Scientist: The target is transcription factor CPC from flowering plants, and the site is a mostly helical surface. The binder is an antibody Fv, numbered sequentially along each chain.

Target: MDQSSNENFVNSIEEKSQSSKPEFSEQEVDLISRMYKLVGEKWSLIAGRIPGRTAEEIEKYWKLKEHRNSSRS

Starting binder: VH: EVQLVESGAEVKKPGSSVKVSCKASGGTFRSYIFSWVRQAPGQGLEWMGRIIPLLDTTRYAQKFQGRVTITADESTSTAYMELSSLRSEDTAVYYCAREDLVSPHYYFEYWGQGTTVTVSS VL: QSALTQPASVSGSLGQSVTISCTGTSSNIGGYDYVSWYQQHPGKAPNLMIYDSNRASGVSNRFSGSKSGNTASLTISGLQAEDEADYYCSSGDHSMDPVFGGGTKLTVL

Folding the sequences together gives this model.
């Protein structure tokens, strides 16, 4: 069981959440996914649909999501 | 079949507020973004802000920040714009406009008929 | 003051072509692929004509849009009397907040 690695990852995310906006909502995640299928890595264009989020925040979220999906394959 | 129908003309005194409604038909309300755009007599178009009902989030043009409030009521398929502390230069036609939420393009496909707001003492 | 610059007026004769320019910066038109054009007749709401390089539904193929660098162009060929109207371009910056050009009055001679 890799709890030490998971705890460090979770703590890093929590620290970022304390200094920035809350985690992405289910609706925001769905919208990001649908926009990504249409426009790819045009993060500024996707951010235009998500008020209160920056292109950088969305890119970071998406890259972390891809990392988790890749570890499961 | 798509229509955006706005509320009727308003005459207001300086310092008061106005709330304009925009009833949308055609399609699923949460699939759209609703913007408000105004046009003073003989002048150009000026974007005021937008709401994304799916996310219940708004964004306002800096010029109107603090005076404008945009809301939506999904149960009536209606968007609202309220402008407070009115002054004579707020005399304009106020349009609601709609765009698709999930789209590779940014444009206003449908517009309301416009609501004339006159601010006079 | 508009962030997008359009000529105040242009004119052309029936059956001819005109081009309306819309000049911004690398922060809007030059940096992004989302320019749109609207036609407005007196007393009416704006009507979408062009979004990026696409015509809106029902818009005549006499209308076309293009972009080069920081300048977008609307070209209207085969001018007809009903083309006489005001024309607005729109684009946005990195926040995708729309800005409009100042508008161009087209007169058909």
């Amino acid at each position: 069981m890799d709890q030490s690695s998971n705890e460090n990852f979770v703590n890093s995310i929590e620290e970022k959440s304390q200094s920035s906006k809350p985690e992405f909502s289910e609706q925001e995640v769905d919208l990001i996914s649908r926009m990504y299928k249409l426009v790819g890595e045009k993060w500024s264009l996707i951010a235009g649909r998500i008020p209160g989020r920056t292109a950088e925040e969305i890119e970071k979220y998406w890259k972390l999501k891809e990392h988790r999906n890749s570890s499961r394959s | 079949e798509v229509q955006l129908v706005e509320s009727g003309a308003e005459v207001k005194k300086p310092g008061s507020s106005v709330k304009v409604s925009c009833k949308a038909s055609g399609g699923t309300f949460r699939s759209y973004i609703f913007s408000w755009v105004r046009q003073a007599p003989g002048q150009g178009l000026e974007w005021m802000g937008r709401i994304i009902p799916l996310l219940d989030t708004t964004r306002y043009a800096q010029k109107f920040q603090g005076r404008v409030t945009i809301t939506a009521d999904e149960s009536t398929s209606t968007a609202y714009m309220e402008l407070s502390s009115l002054r004579s230069e707020d005399t304009a036609v106020y349009y609601c406009a709609r765009e698709d939420l999930v789209s590779p393009h940014y444009y206003f496909e449908y517009w309301g008929q416009g609501t004339t707001v006159t601010v006079s003492s | 003051q508009s962030a997008l610059t359009q000529p105040a007026s242009v004119s052309g004769s029936l059956g001819q072509s005109v081009t309306i320019s819309c000049t911004g910066t690398s922060s809007n038109i030059g940096g992004y692929d989302y320019v749109s054009w609207y036609q407005q007749h007196p007393g009416k709401a704006p009507n979408l004509m062009i979004y990026d390089s696409n015509r809106a539904s029902g818009v005549s193929n006499r209308f076309s849009g293009s972009k080069s660098g920081n300048t977008a162009s609307l070209t209207i060929s085969g001018l007809q009397a009903e083309d006489e109207a005001d024309y607005y371009c729109s684009s946005g910056d990195h926040s995708m907040d729309p800005v409009f050009g100042g508008g161009t009055k087209l007169t058909v001679l």

How do they meet?

Colleague: Heavy I33, I52 and Y106 lie against target R49, which forms a salt bridge with heavy E99 and hydrogen bonds with the CDR-H3 backbone. All structures and effects here are computed predictions, not measurements.

Scientist: With the start as the current lead, how would you categorise heavy L101W/Y106E?

Colleague: Affinity-reducing, by prediction. In CDR-H3, L101 originally touches target L31, and Y106 covers target L45, G48 and R49. The variant has no reliable pose, so added bulk and a lost aromatic ring are only possible causes.

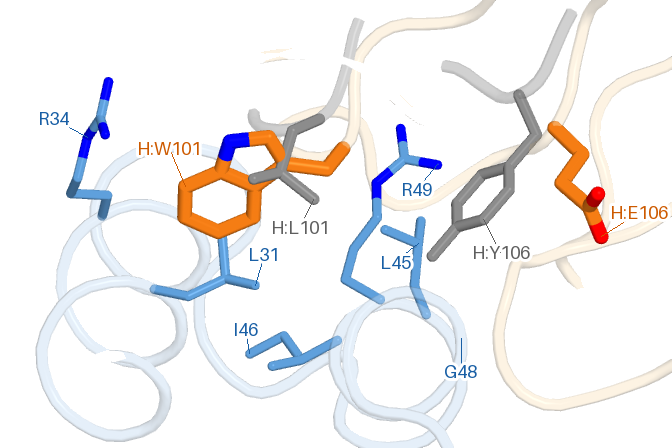
Heavy L101W/Y106E is overlaid on the earlier pose near target L31, L45 and R49, with old side chains gray, new ones orange and target residues blue. Here and below, any dashes link polar atoms that lie close in one sampled model; the text counts only contacts that most of the models share.

Scientist: Which way does heavy L55A/V102E with light M96V shift affinity?

Colleague: Downward, the prediction says. Heavy L55 normally meets target Q27, E28 and I50, heavy V102 meets R34 and L38, and light M96 meets S44, L45 and G48. Shortening or charging these nonpolar side chains may cost packing, though the new arrangement is uncertain.

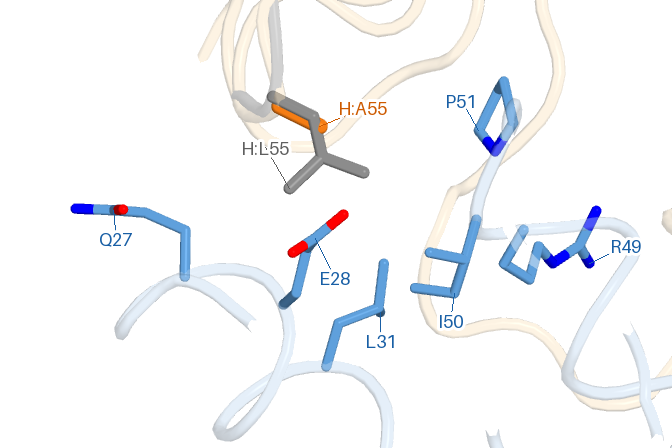
Heavy L55A is overlaid on the earlier pose beside target Q27, E28 and I50.

Scientist: How would heavy V102L change engagement with the target?

Colleague: It weakens predicted engagement. Leucine stays hydrophobic but branches farther from the backbone, which may fit poorly against target R34 and L38. No dependable pose confirms that.

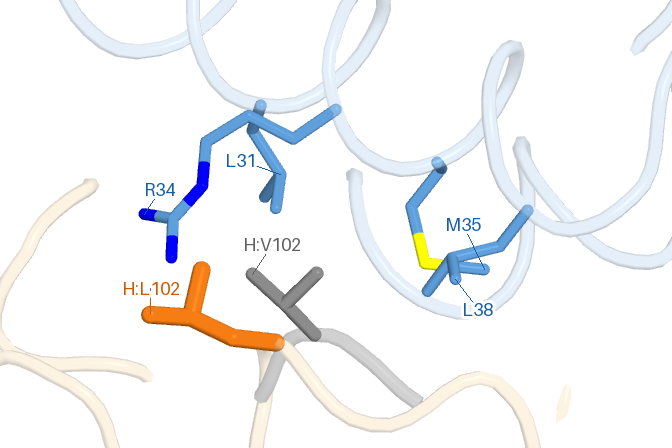
Heavy V102L is overlaid on the earlier pose beside target R34 and L38.

Scientist: With heavy L55V/P104L and light S95H, is the binder more or less sticky?

Colleague: Less sticky, as modelled. Heavy P104 only grazes target L38, V39 and L45, and light S95 grazes G48. Both grow while heavy L55 shrinks, and with the placement unresolved, I cannot single out a cause.

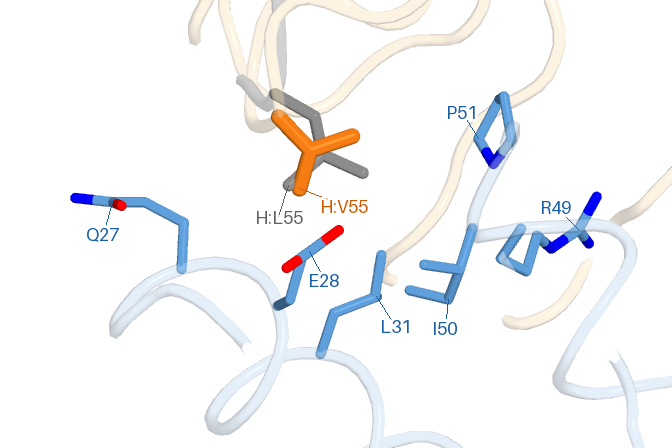
Heavy L55V is overlaid on the earlier pose near target Q27, E28 and I50.

Scientist: Categorise heavy L101D/P104I with light M96Y.

Colleague: Predicted to be affinity-reducing. Aspartate puts a charge where heavy L101 meets nonpolar target L31, and tyrosine replaces a flexible methionine beside target G48. Either could be costly, but the pose is doubtful and the three changes are inseparable.

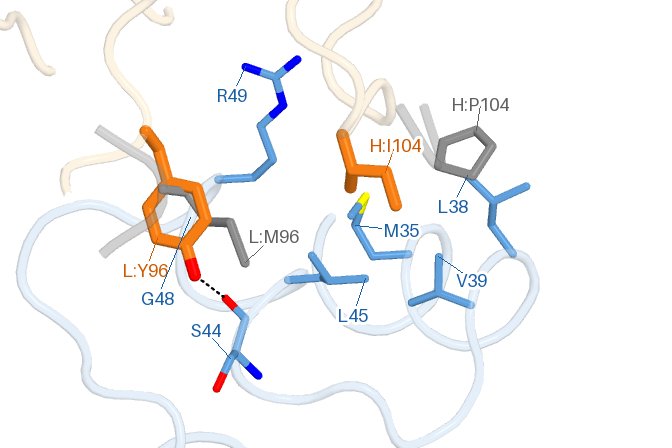
Light M96Y and heavy P104I appear with target L38, V39, L45 and G48.

Scientist: Predict the direction for heavy T57M/L101E.

Colleague: Downward; affinity is expected to drop. Heavy T57, in CDR-H2, rests on target P51. Methionine might crowd that spot, or glutamate might suit target L31 poorly. The variant cannot be placed reliably, and the start remains the current lead.

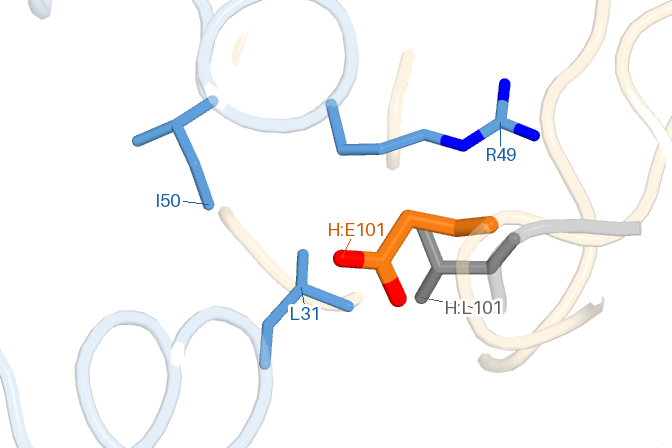
Heavy L101E is overlaid on the earlier pose near target L31 and R49.

Scientist: What does light H94D do to engagement?

Colleague: It greatly strengthens predicted engagement and becomes the current lead. This CDR-L3 position only brushes target S44 before and after, while light Y34 gains packing against target L45. Those small differences do not explain so large a gain.

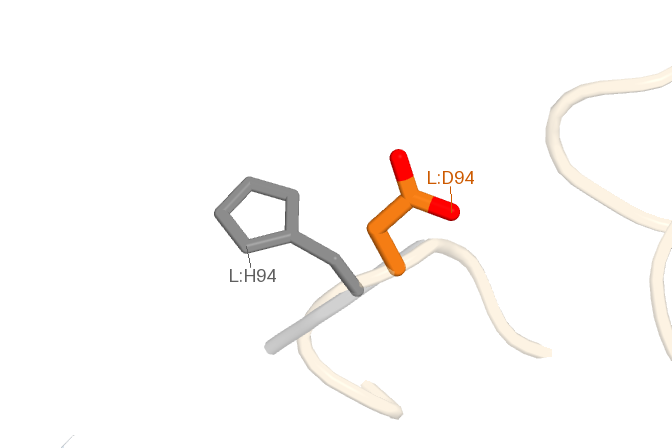
Light H94D is shown with no target residue near enough to draw.

Scientist: Building on that, how does light N28D/M96I affect stickiness?

Colleague: The binder is predicted to be far less sticky. Light N28, in CDR-L1, has no steady contact, so I suspect disturbed packing where light M96 meets target S44, L45 and G48. Neither change is isolated, however, and the pose is uncertain.

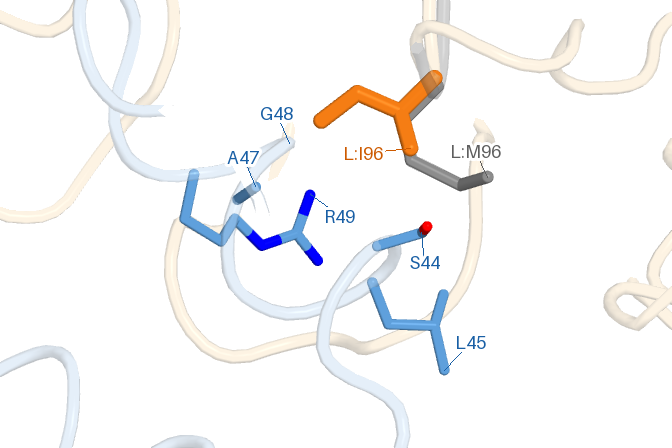
Light M96I is overlaid on the earlier pose beside target S44, L45 and G48.

Scientist: Which category fits heavy L101W alone?

Colleague: Strongly affinity-reducing, by prediction. Leucine nestles against target L31 and R49 while its backbone hydrogen-bonds to R49. Tryptophan yields no trustworthy pose, suggesting that its large ring does not fit there.

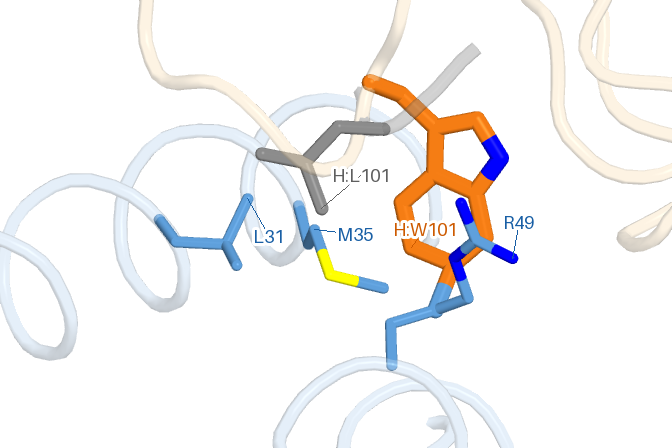
Heavy L101W appears with target L31, M35 and R49.

Scientist: Where does heavy T57I send affinity?

Colleague: Sharply downward in the prediction. Threonine leans on target P51, whereas the isoleucine variant has no settled placement. Extra bulk or the missing hydroxyl could be responsible, and both also apply to the earlier methionine.

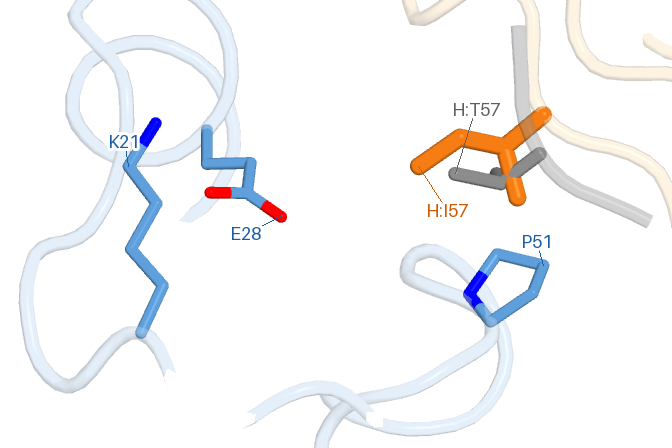
Heavy T57I appears with target K21, E28 and P51.

Scientist: How would heavy I33L/L55V alter engagement?

Colleague: It greatly weakens modelled engagement. Heavy I33, in CDR-H1, lies against target R49, and heavy L55 reaches Q27, E28 and I50. Both replacements stay hydrophobic, so shape and reach may matter, though the new contacts are unclear.

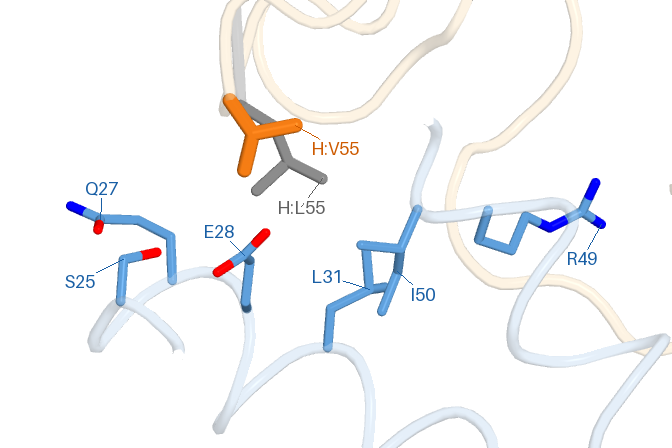
Heavy L55V is overlaid on the earlier pose beside target Q27, E28 and I50.

Scientist: Does heavy I52G make the binder more or less sticky?

Colleague: About equally sticky, as computed, so the current lead keeps isoleucine. Glycine gives up this CDR-H2 residue's packing against target R49 and P51, which suggests that a visible contact can contribute little overall.

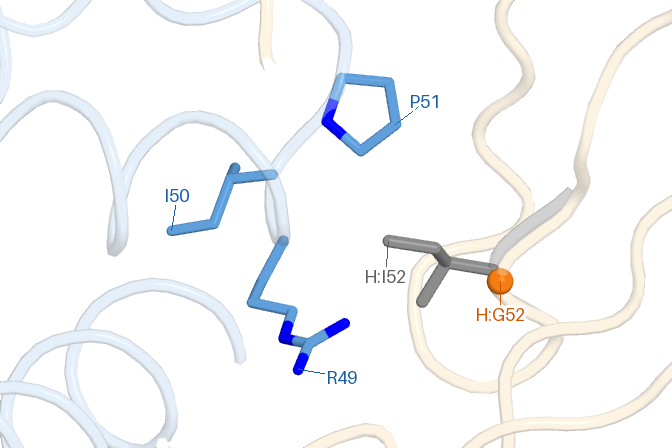
Heavy I52G appears with target R49, I50 and P51.

Scientist: How do you classify heavy I33W?

Colleague: Strongly affinity-reducing in the prediction. Tryptophan keeps the contact with target R49 and adds G48, so the contacts alone do not explain the loss. Touching more of the target need not mean fitting better.

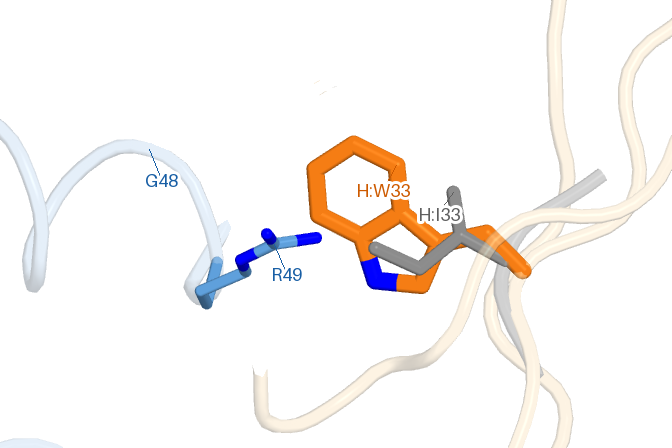
Heavy I33W appears with target G48 and R49.

Scientist: In which direction does heavy S31D/P104I move affinity?

Colleague: Upward, by prediction, making this the current lead. Heavy position 31, in CDR-H1, goes from no steady contact to a salt bridge with target R34. Heavy I104 skims target L38 and V39, as proline does, and also L45. Heavy V102 gains target M35, while heavy I33 loses R49 and heavy Y106 loses its packing and hydrogen bond with L45. The charge pairing is a plausible contributor, but neither change is tested alone.

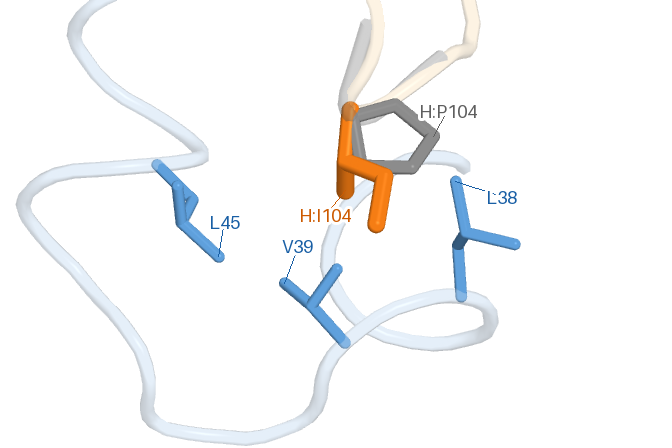
Heavy P104I appears near target L38, V39 and L45, with the old binder overlaid on the new pose.

Scientist: What happens to engagement with heavy Y106R and light Y34D?

Colleague: It is predicted to weaken greatly. Heavy Y106 lies against target R49 and hydrogen-bonds to the G48 backbone. Arginine still touches R49 but brings like charges together, probably causing repulsion. Light position 34 loses its faint contact with target L45, the pose shifts, and the heavy H105 backbone loses its bond to R49. Either change could contribute.

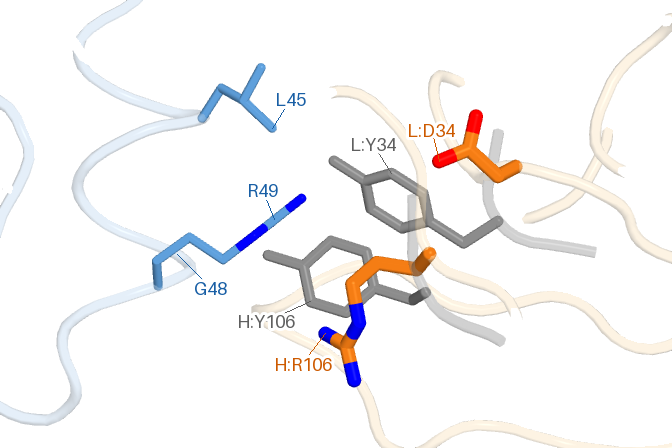
Heavy Y106R and light Y34D appear with target L45, G48 and R49.

Scientist: How sticky is the binder with heavy T57S/V102I and light S95T?

Colleague: Stickier, as modelled, so all three carry forward. Heavy position 57 brushes target P51 before and after, heavy I102 keeps R34 but no longer packs against M35, and light position 95 still has no steady contact. The contacts leave the gain unexplained.

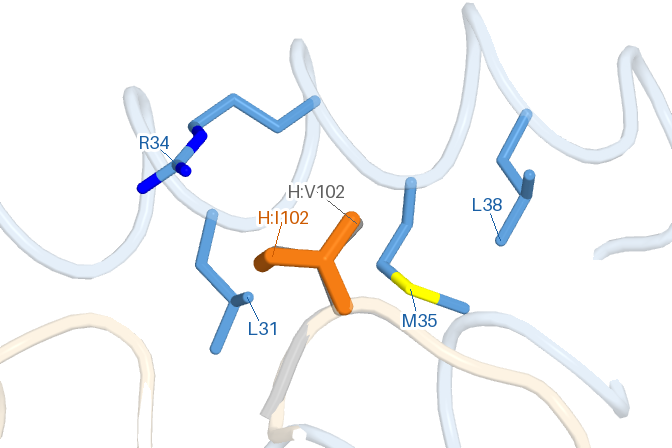
Heavy V102I appears with target L31, R34, M35 and L38.

Scientist: Which design is best overall?

Colleague: The one carrying heavy S31D/T57S/V102I/P104I and light H94D/S95T. It is predicted to bind far better than the start, with a confidently modelled interface.

Final binder: VH: EVQLVESGAEVKKPGSSVKVSCKASGGTFRDYIFSWVRQAPGQGLEWMGRIIPLLDSTRYAQKFQGRVTITADESTSTAYMELSSLRSEDTAVYYCAREDLISIHYYFEYWGQGTTVTVSS VL: QSALTQPASVSGSLGQSVTISCTGTSSNIGGYDYVSWYQQHPGKAPNLMIYDSNRASGVSNRFSGSKSGNTASLTISGLQAEDEADYYCSSGDDTMDPVFGGGTKLTVL

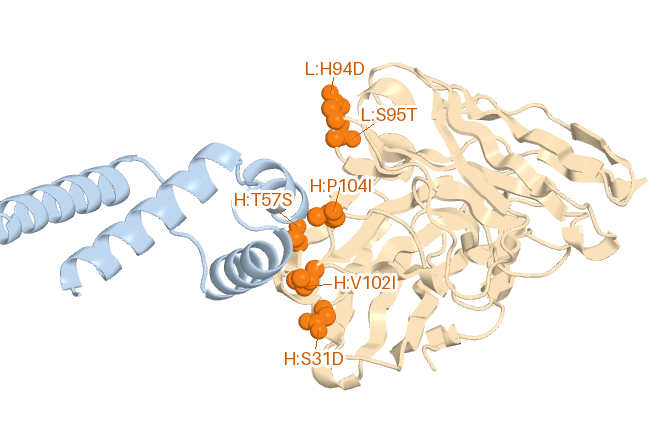
The final complex shows the target in pale blue and the binder in pale orange, with side chains that differ from the start as orange spheres.

Scientist: What does this target want from a binder?

Colleague: The predictions favor a CDR-H3 that surrounds target R49, with an acid at heavy 99, leucine at 101, tyrosine at 106, and backbone hydrogen bonds from heavy 100, 101, 103 and 105. Around that core, the best design pairs heavy D31 with target R34, sets isoleucines at heavy 102 and 104 against target R34 and L45, and rests heavy L54 and L55 on target Q27. The predictions also favor a small polar residue at heavy 57 and aspartate at light 94, while the heavy I52 side chain appears dispensable.

They disfavor tryptophan at heavy 33 or 101, isoleucine at heavy 57 and leucine at heavy 102. With less certainty, because those changes come in combinations, they also argue against charge at heavy 101 or 106, shortening heavy L55 and replacing light M96.